# Tuning a minibinder against an Imm26 family immunity protein

The target, an Imm26 family immunity protein from Curtobacterium herbarum: MSARLPGIEPVHAGDVFAIPVDSHRAYIGQVIAKTVGSLYVVVFDWIENDPEHIPRFSQVPDADPLFATLTLDSRFRPGMWKVVGRADPDTDRFLPAFSYGTIDPERVRITNFFDTVHRDATPDEAAAIPTREYRSPMRLEKAIRAREGLVPHLPSYDEMTYRPTPTSASIFGS

The starting minibinder, 79 residues long: DKFLRFIKELFKLAKEAIADSDLDPETQEEILFKVKKKIKKVLEKFRGSSNYKIVAPQLIKEINEFILKIELLAEKKKK

Modelled complex:
Amino acid sequence: MSARLPGIEPVHAGDVFAIPVDSHRAYIGQVIAKTVGSLYVVVFDWIENDPEHIPRFSQVPDADPLFATLTLDSRFRPGMWKVVGRADPDTDRFLPAFSYGTIDPERVRITNFFDTVHRDATPDEAAAIPTREYRSPMRLEKAIRAREGLVPHLPSYDEMTYRPTPTSASIFGS
Amino acid sequence: DKFLRFIKELFKLAKEAIADSDLDPETQEEILFKVKKKIKKVLEKFRGSSNYKIVAPQLIKEINEFILKIELLAEKKKK
Repeated sequence: MSARLPGIEPVHAGDVFAIPVDSHRAYIGQVIAKTVGSLYVVVFDWIENDPEHIPRFSQVPDADPLFATLTLDSRFRPGMWKVVGRADPDTDRFLPAFSYGTIDPERVRITNFFDTVHRDATPDEAAAIPTREYRSPMRLEKAIRAREGLVPHLPSYDEMTYRPTPTSASIFGS
Repeated sequence: DKFLRFIKELFKLAKEAIADSDLDPETQEEILFKVKKKIKKVLEKFRGSSNYKIVAPQLIKEINEFILKIELLAEKKKK
């Protein structure tokens, strides 16, 4: 796989990437989708010593997720996180639905990941479907480092822990 | 309401990146002031802020560039 020059090539949906933990190891993640200048990423329970040569690369999208979040490309562009390949992302599995609206739970609305369909939430959906929240790439990396015992764990890192929340596919079909 | 929540979320994101930078408190305050100023400039450019589809990509672009600068500065301090 070719090295990427920082700041020249955009990140694409399906890109498989490496987040360094230390000088020898990296966690493997994937860009699941892009929306409104941001990325939805999943970091898998998958560690490589040589992330540019991943055995069974095609199995990465099926791995167990550790973290998921909306984020930005600010660590991709300078090369701190390296794209190591591309595979079809499991968008049906991973893309969440999102809620928005007033503080009144009877007026909560929900939308699919891409913000193309909208409706009122049921009370159960209002309780279960998260709001659209972003986390910096640095915070995601710190959550990974905390998992490895390299920095203290903070409760805010748990906000990125993958949970099987209602998906866009399960709620809206897409 | 959706647009206002989006702006609050982007400001929260910037504040989180500043806090995670481990920069000294005085530098963090200076950076926070610059972020507030930049958000205000973008909102003034698009007066009324009712055009979510037009304003949101521009706001994310500006925040993304700001966060990139914070993350680069934080990486230099760690080395």

The binder meets its site with two helices. Helix 1 runs along the target's Glu133 to Lys142, a stretch that includes Tyr134, Arg135 and Arg139, and reaches target Asp115 at one end. Helix 3 lies across the target's Val36, Gly37 and the segment from Leu72 to Met80.

All structures and binding effects here are computed, not measured. Each mutant is built on, and compared with, the best design so far, called the reference.

## 1. L72M

What is the expected affinity change for L72M? None to speak of. Binder Leu72, on helix 3, only grazes the target's Pro78 and Met80. Methionine settles against Pro78, but trading one hydrophobic side chain for another at this edge seems to matter little, and leucine stays.

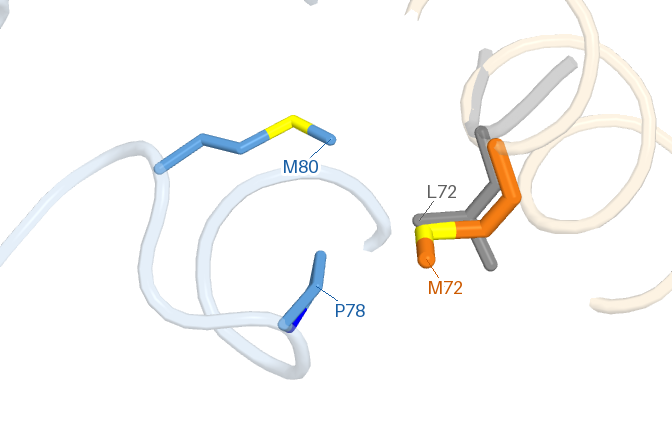
L72M beside target Pro78 and Met80, with the old side chain gray, the new one orange and target residues blue. Dashes in these pictures mark polar contacts in a single prediction; the text follows the consensus of the predictions, so the two can differ.

## 2. L13D

How does L13D affect affinity for the target? Predicted affinity falls sharply. Binder Leu13, on helix 1, nestles against the target's Leu72, Tyr134, Arg135 and Ser136. With aspartate there, the binder cannot be placed reliably. A short, charged side chain probably pays heavily for leaving water to enter this partly hydrophobic spot.

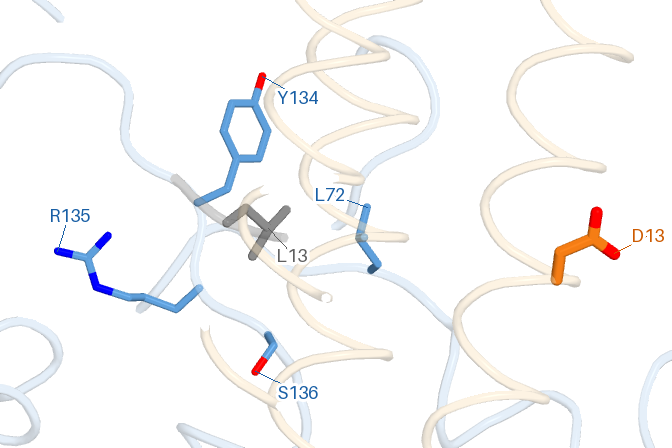
L13D laid onto the reference's pose, with target Leu72, Tyr134, Arg135 and Ser136.

## 3. N64S/E71V

Does N64S/E71V bind more tightly or more loosely than the reference? Neither; it is predicted to bind about as well, and is set aside. On helix 3, Ser64 keeps asparagine's hydrogen bond to target Asp73 but loses contact with target Leu72. Val71 gives up glutamate's polar bonds, including a salt bridge to target Arg75, and rests on the target's Met80 and Met138. Nonpolar contact may offset those losses.

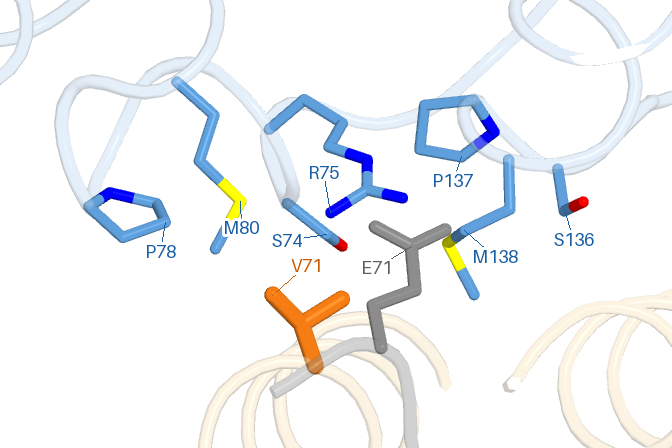
E71V among target Ser74, Arg75, Met80 and Met138.

## 4. D20Q

Can D20Q be regarded as beneficial for engaging the target? No, it is predicted to be severely detrimental. Binder Asp20, on helix 1, lies against the target's Met138, Arg139 and Lys142 and forms a salt bridge with Arg139. Glutamine is neutral and longer, and either difference could be responsible; the mutant yields no trustworthy bound structure to inspect.

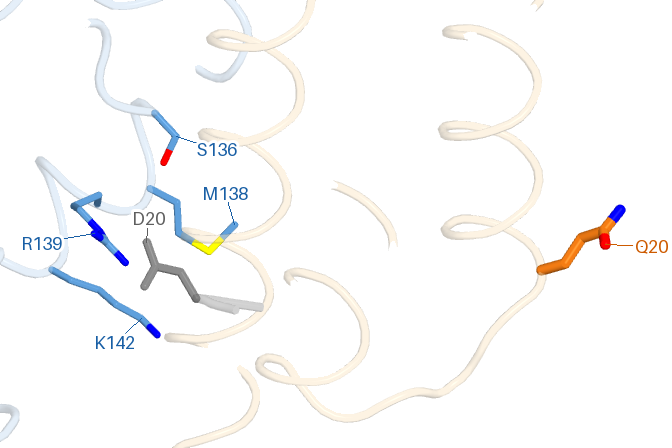
D20Q laid onto the reference's pose, with target Met138, Arg139 and Lys142.

## 5. K2R

How would you describe the impact of K2R on binding? Positive, by prediction, and this mutant becomes the reference. Lys2, at the start of binder helix 1, forms a salt bridge with target Asp115. Arginine keeps that bridge and also leans on target Tyr100. Its broad, flat guanidinium group suits aromatic neighbours, which may outweigh its closeness to the target's positive Arg132.

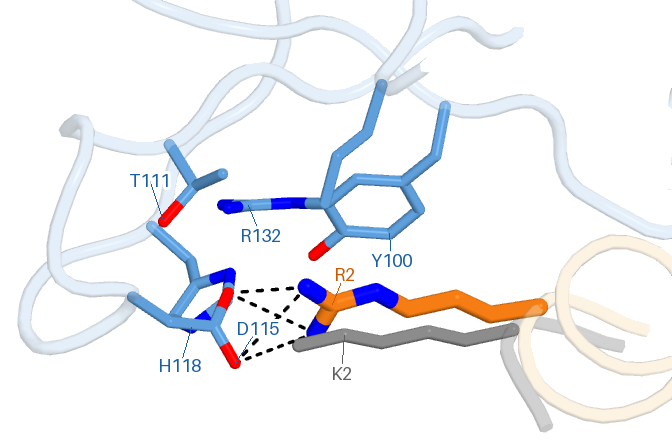
K2R with target Tyr100, Asp115 and Arg132.

## 6. F6Y/N64R

What affinity change is expected for F6Y/N64R? A decrease. Binder Phe6 rests on target Tyr134, whereas tyrosine hydrogen-bonds to the backbone of target Gly37. Binder Arg64 turns a hydrogen bond with target Asp73 into a salt bridge but leaves target Leu72. Binder Arg2 also slips off target Tyr100. Lost packing may outweigh the new bonds, though neither replacement can be blamed alone.

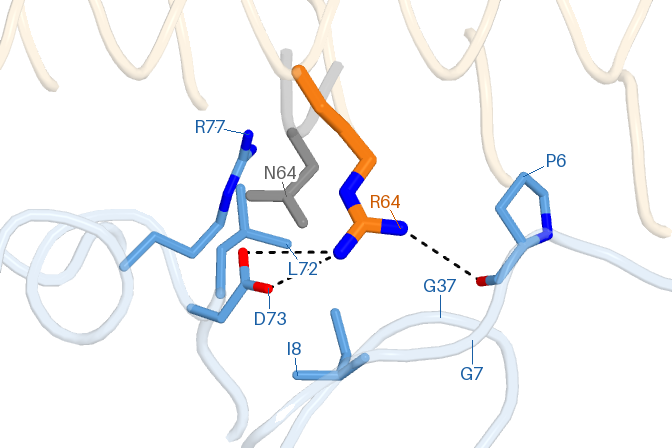
N64R with target Gly37, Leu72, Asp73 and Arg77.

## 7. R2I/D20E

What does R2I/D20E do to affinity? Computed affinity drops steeply. Binder Ile2 still touches target Tyr100 but cannot pair with target Asp115. Binder Glu20 keeps aspartate's contacts and adds a salt bridge to target Lys142. The missing charge at position 2 is the more visible suspect, although a longer acid at 20 could also carry a cost.

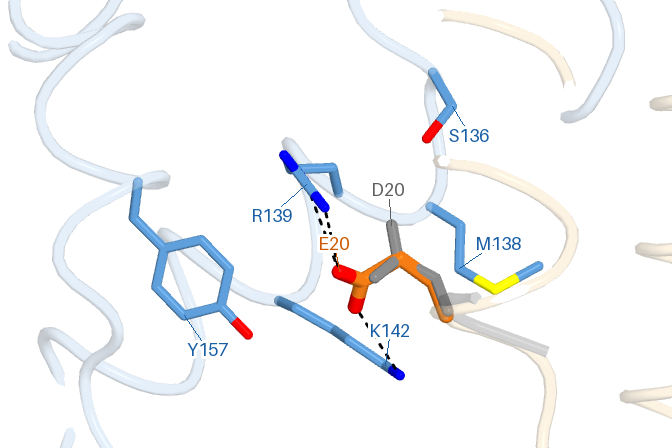
D20E with target Met138, Arg139 and Lys142.

## 8. R2K/I60Y

Does R2K/I60Y hold the target more tightly or more loosely? Far more loosely, the prediction says. Binder Lys2 touches target Asp115 without arginine's salt bridge or its contact with target Tyr100. On helix 3, Ile60 covers the target's Val36 and Gly37; tyrosine hydrogen-bonds to the Gly37 backbone, but both it and binder Pro57 lose Val36. The ring may be too bulky, compounding the return to lysine.

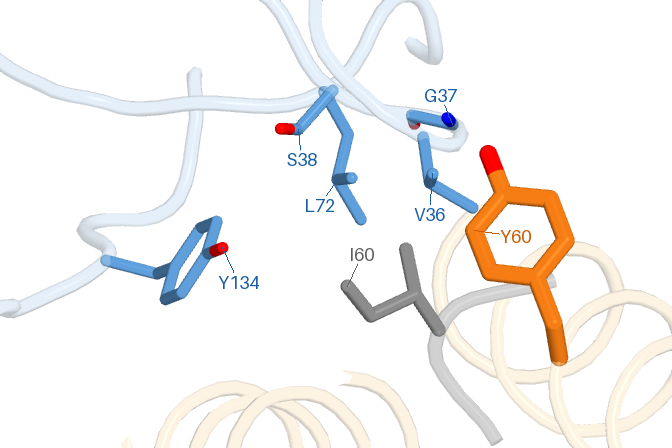
I60Y with target Val36, Gly37 and Tyr134.

## 9. D1I/D22Y

Is D1I/D22Y beneficial for engaging the target? No, it is modelled as detrimental. At the binder's tip, Ile1 trades aspartate's hydrogen bond to the backbone of target Thr102 for added packing on target Ile103. In the loop after helix 1, Tyr22 merely brushes target Lys142, with which Asp22 forms a salt bridge. Either lost bond could contribute.

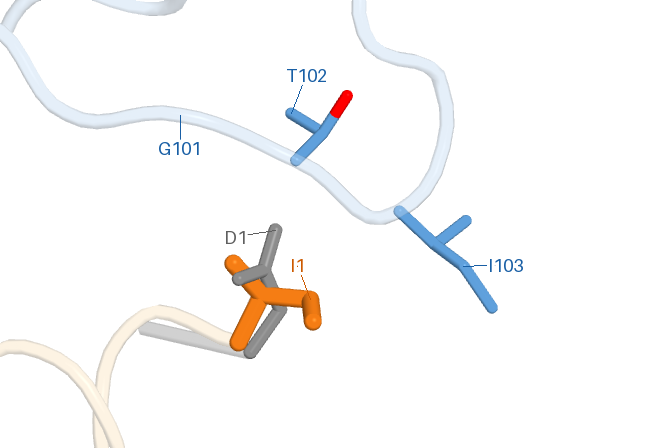
D1I with target Gly101, Thr102 and Ile103.

## 10. D22P

What impact does D22P have on binding? A negative one, as computed. Proline removes the binder loop's salt bridge to target Lys142 and makes no lasting contact of its own. Both mutants lacking Asp22 fare worse, suggesting that its charge is useful, though proline may also distort the loop.

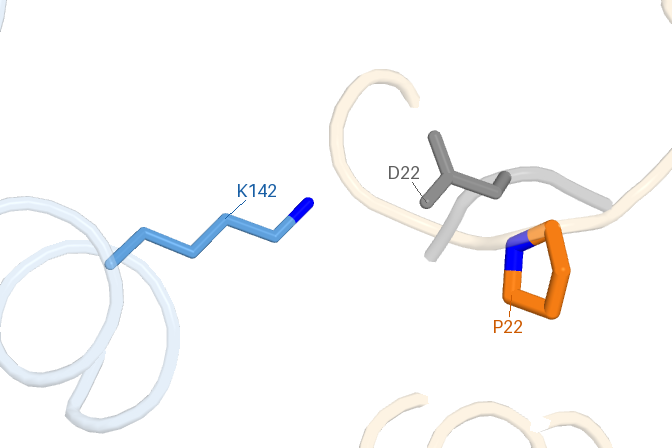
D22P beside target Lys142.

## 11. E9M/K12R

What is the expected affinity change for E9M/K12R? An increase, and both replacements join Arg2 in the reference. On helix 1, Glu9 sits against the target's similarly negative Glu133; methionine removes that repulsion and lies along Glu133 and neighbouring Tyr134. Binder Arg12 remains near target Arg135, as lysine does, but also forms a salt bridge with target Glu159. Both are plausible gains, and their shares cannot be separated.

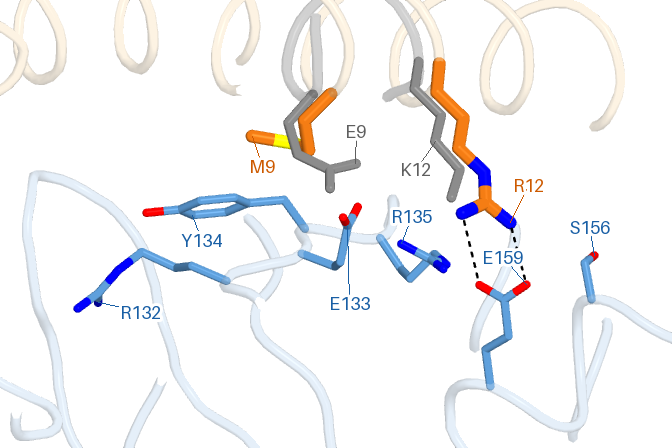
E9M/K12R with target Glu133, Tyr134, Arg135 and Glu159.

## 12. A74D

How does A74D affect affinity? Predicted affinity decreases. Ala74, on binder helix 3, has no persistent target contact, and aspartate only skims target Met138. An unpaired charge beside that nonpolar side chain may be unfavorable. The salt bridge between binder Asp22 and target Lys142 also disappears.

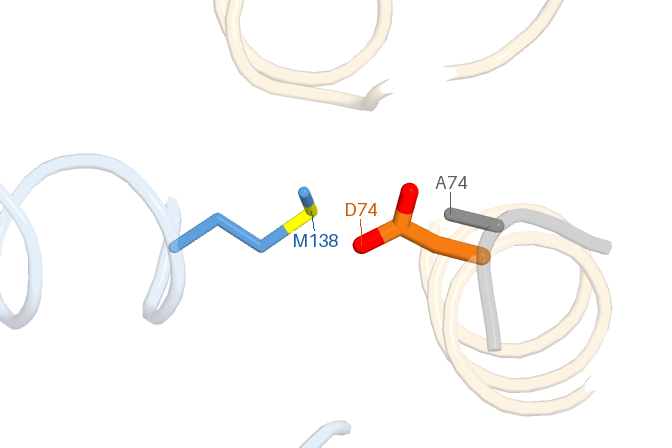
A74D beside target Met138.

## 13. M9S/A17P

Does M9S/A17P bind more tightly or more loosely than the reference? More loosely, by prediction. Binder Ser9 scarcely reaches the target's Glu133 and Tyr134, where methionine packs. Binder Pro17 makes the same faint contacts as alanine, but proline tends to disrupt helices. That could explain why nearby Glu16 and Asp22 lose their salt bridges to the target's Arg139 and Lys142, although the two replacements are not separated here.

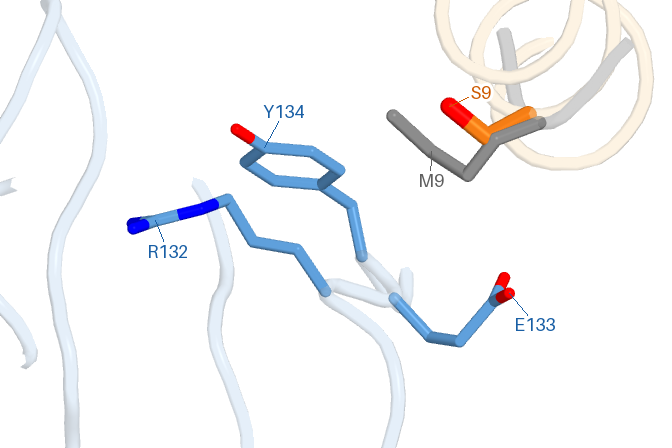
M9S with target Arg132, Glu133 and Tyr134.

## 14. E71V

Can E71V alone be regarded as beneficial? No, it is predicted to be inconsequential, so glutamate stays. Binder Val71 again exchanges polar bonds with the target's Ser74 and Arg75 for a seat against its Met80 and Met138. As with mutant 3, this patch seems to accept either kind of chemistry.

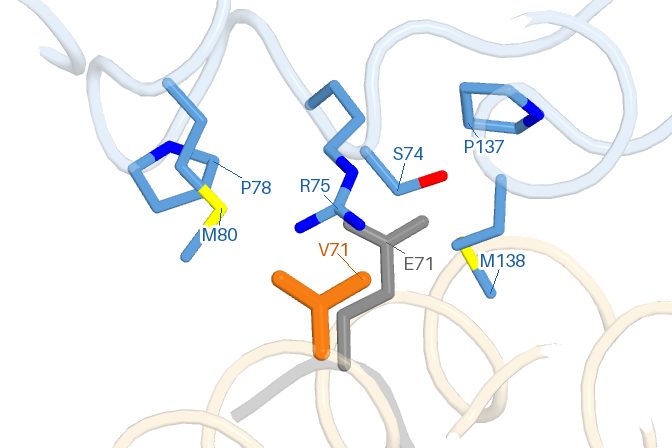
E71V with target Ser74, Arg75, Met80 and Met138.

## 15. R2Y

How would you describe the impact of R2Y on binding? Strongly negative, as modelled. Binder Tyr2 keeps the contact with target Tyr100 but forfeits the salt bridge to target Asp115. This lone replacement shows how sensitive position 2 is. Like the isoleucine in mutant 7, it suggests that packing cannot substitute for positive charge here.

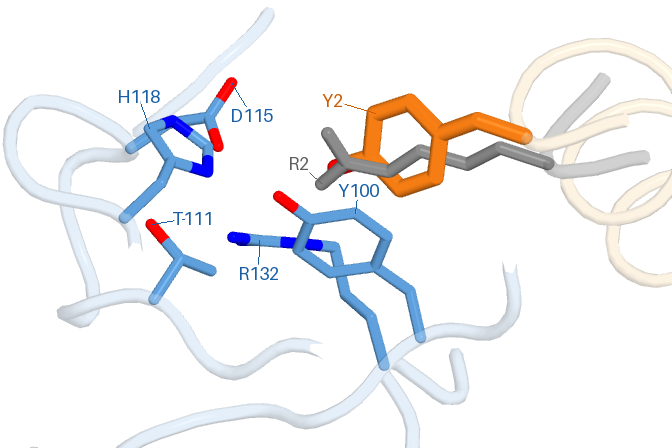
R2Y with target Tyr100, Asp115 and Arg132.

## 16. M9S/L13M

What affinity change is expected for M9S/L13M? Hardly any, and the reference stands. Binder Ser9 now hydrogen-bonds to target Glu133 and the backbone of target Tyr134 in place of methionine's packing. Binder Met13 preserves leucine's contacts and also reaches target Leu72. Both replacements may be tolerated, or one may compensate for the other.

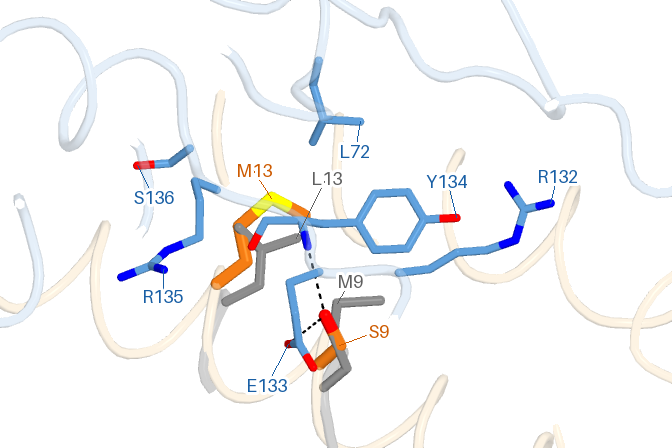
M9S/L13M with target Leu72, Glu133, Tyr134 and Arg135.

## 17. A17L

What effect does A17L have on affinity? Computed affinity declines. Ala17, on helix 1, lightly touches the target's Ser136 and Met138, and leucine presses against both. However, binder Asp20 loses its packing on target Arg139, as does binder Glu71 on target Ser74. The larger side chain may wedge neighbouring contacts apart.

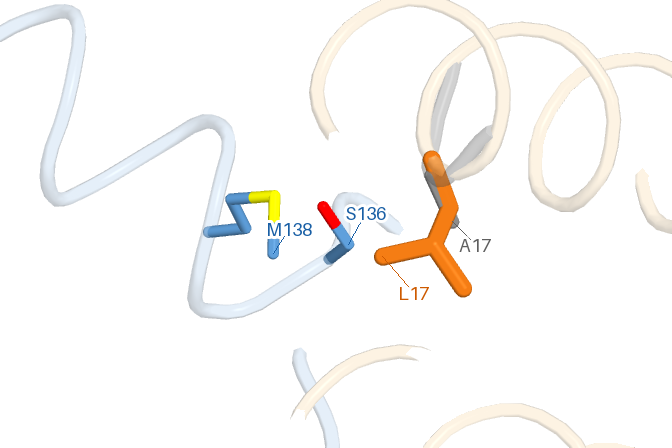
A17L with target Ser136 and Met138.

## 18. E16Q/L68R

Does E16Q/L68R bind more tightly or more loosely? Much more loosely, according to the prediction. Binder Gln16 offers hydrogen bonds in place of glutamate's salt bridges to the target's Arg135 and Arg139. On helix 3, Arg68 abandons leucine's packing on the target's Ser74 and Pro78 and approaches its Arg77. Both replacements make the binder more positive opposite arginines, a likely mismatch, though neither is tested alone.

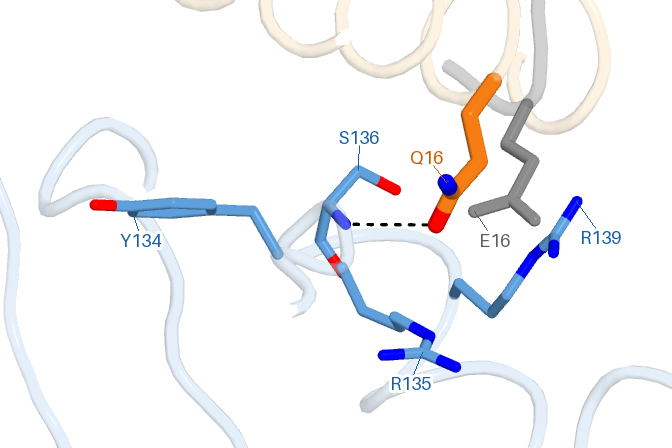
E16Q with target Arg135, Ser136 and Arg139.

## What this target wants

The best design is mutant 11, which carries K2R/E9M/K12R and is predicted to bind far better than the starting design.

Its sequence: DRFLRFIKMLFRLAKEAIADSDLDPETQEEILFKVKKKIKKVLEKFRGSSNYKIVAPQLIKEINEFILKIELLAEKKKK

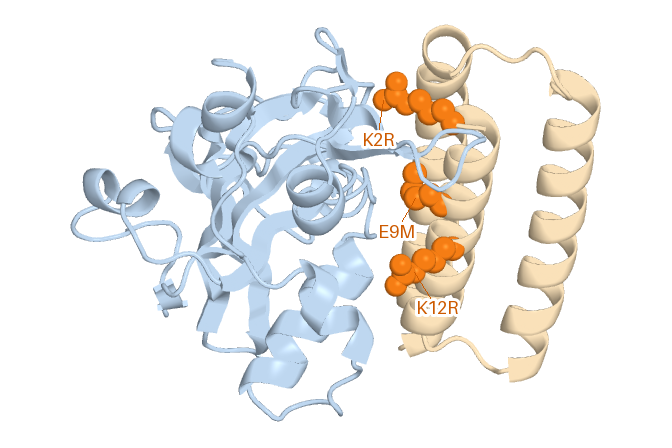
The whole final complex, with the target pale blue, the binder pale orange and the side chains that differ from the start as orange spheres.

The predictions favor a helix 1 whose charges complement the target's. Binder position 2 does best with arginine, which reaches both Asp115 and Tyr100 on the target. Farther along, the binder's acidic Glu16, Asp20 and loop residue Asp22 meet the target's Arg135, Arg139 and Lys142, with the most direct evidence for positions 20 and 22. Between these charged ends, position 13 calls for a hydrophobic side chain such as leucine. An uncharged residue at 9 and arginine at 12 are favored as a pair.

On helix 3, the best design keeps Ile60 and Leu68 for packing and Asn64 for a hydrogen bond, although these are only tested in combination. Binder position 71 accepts glutamate or valine, and 72 leucine or methionine.

The predictions argue against removing the charge at binder positions 2, 20 or 22, placing aspartate at 13 or 74, and enlarging Ala17. They also caution against counting a new contact as a gain before checking what its neighbours lose.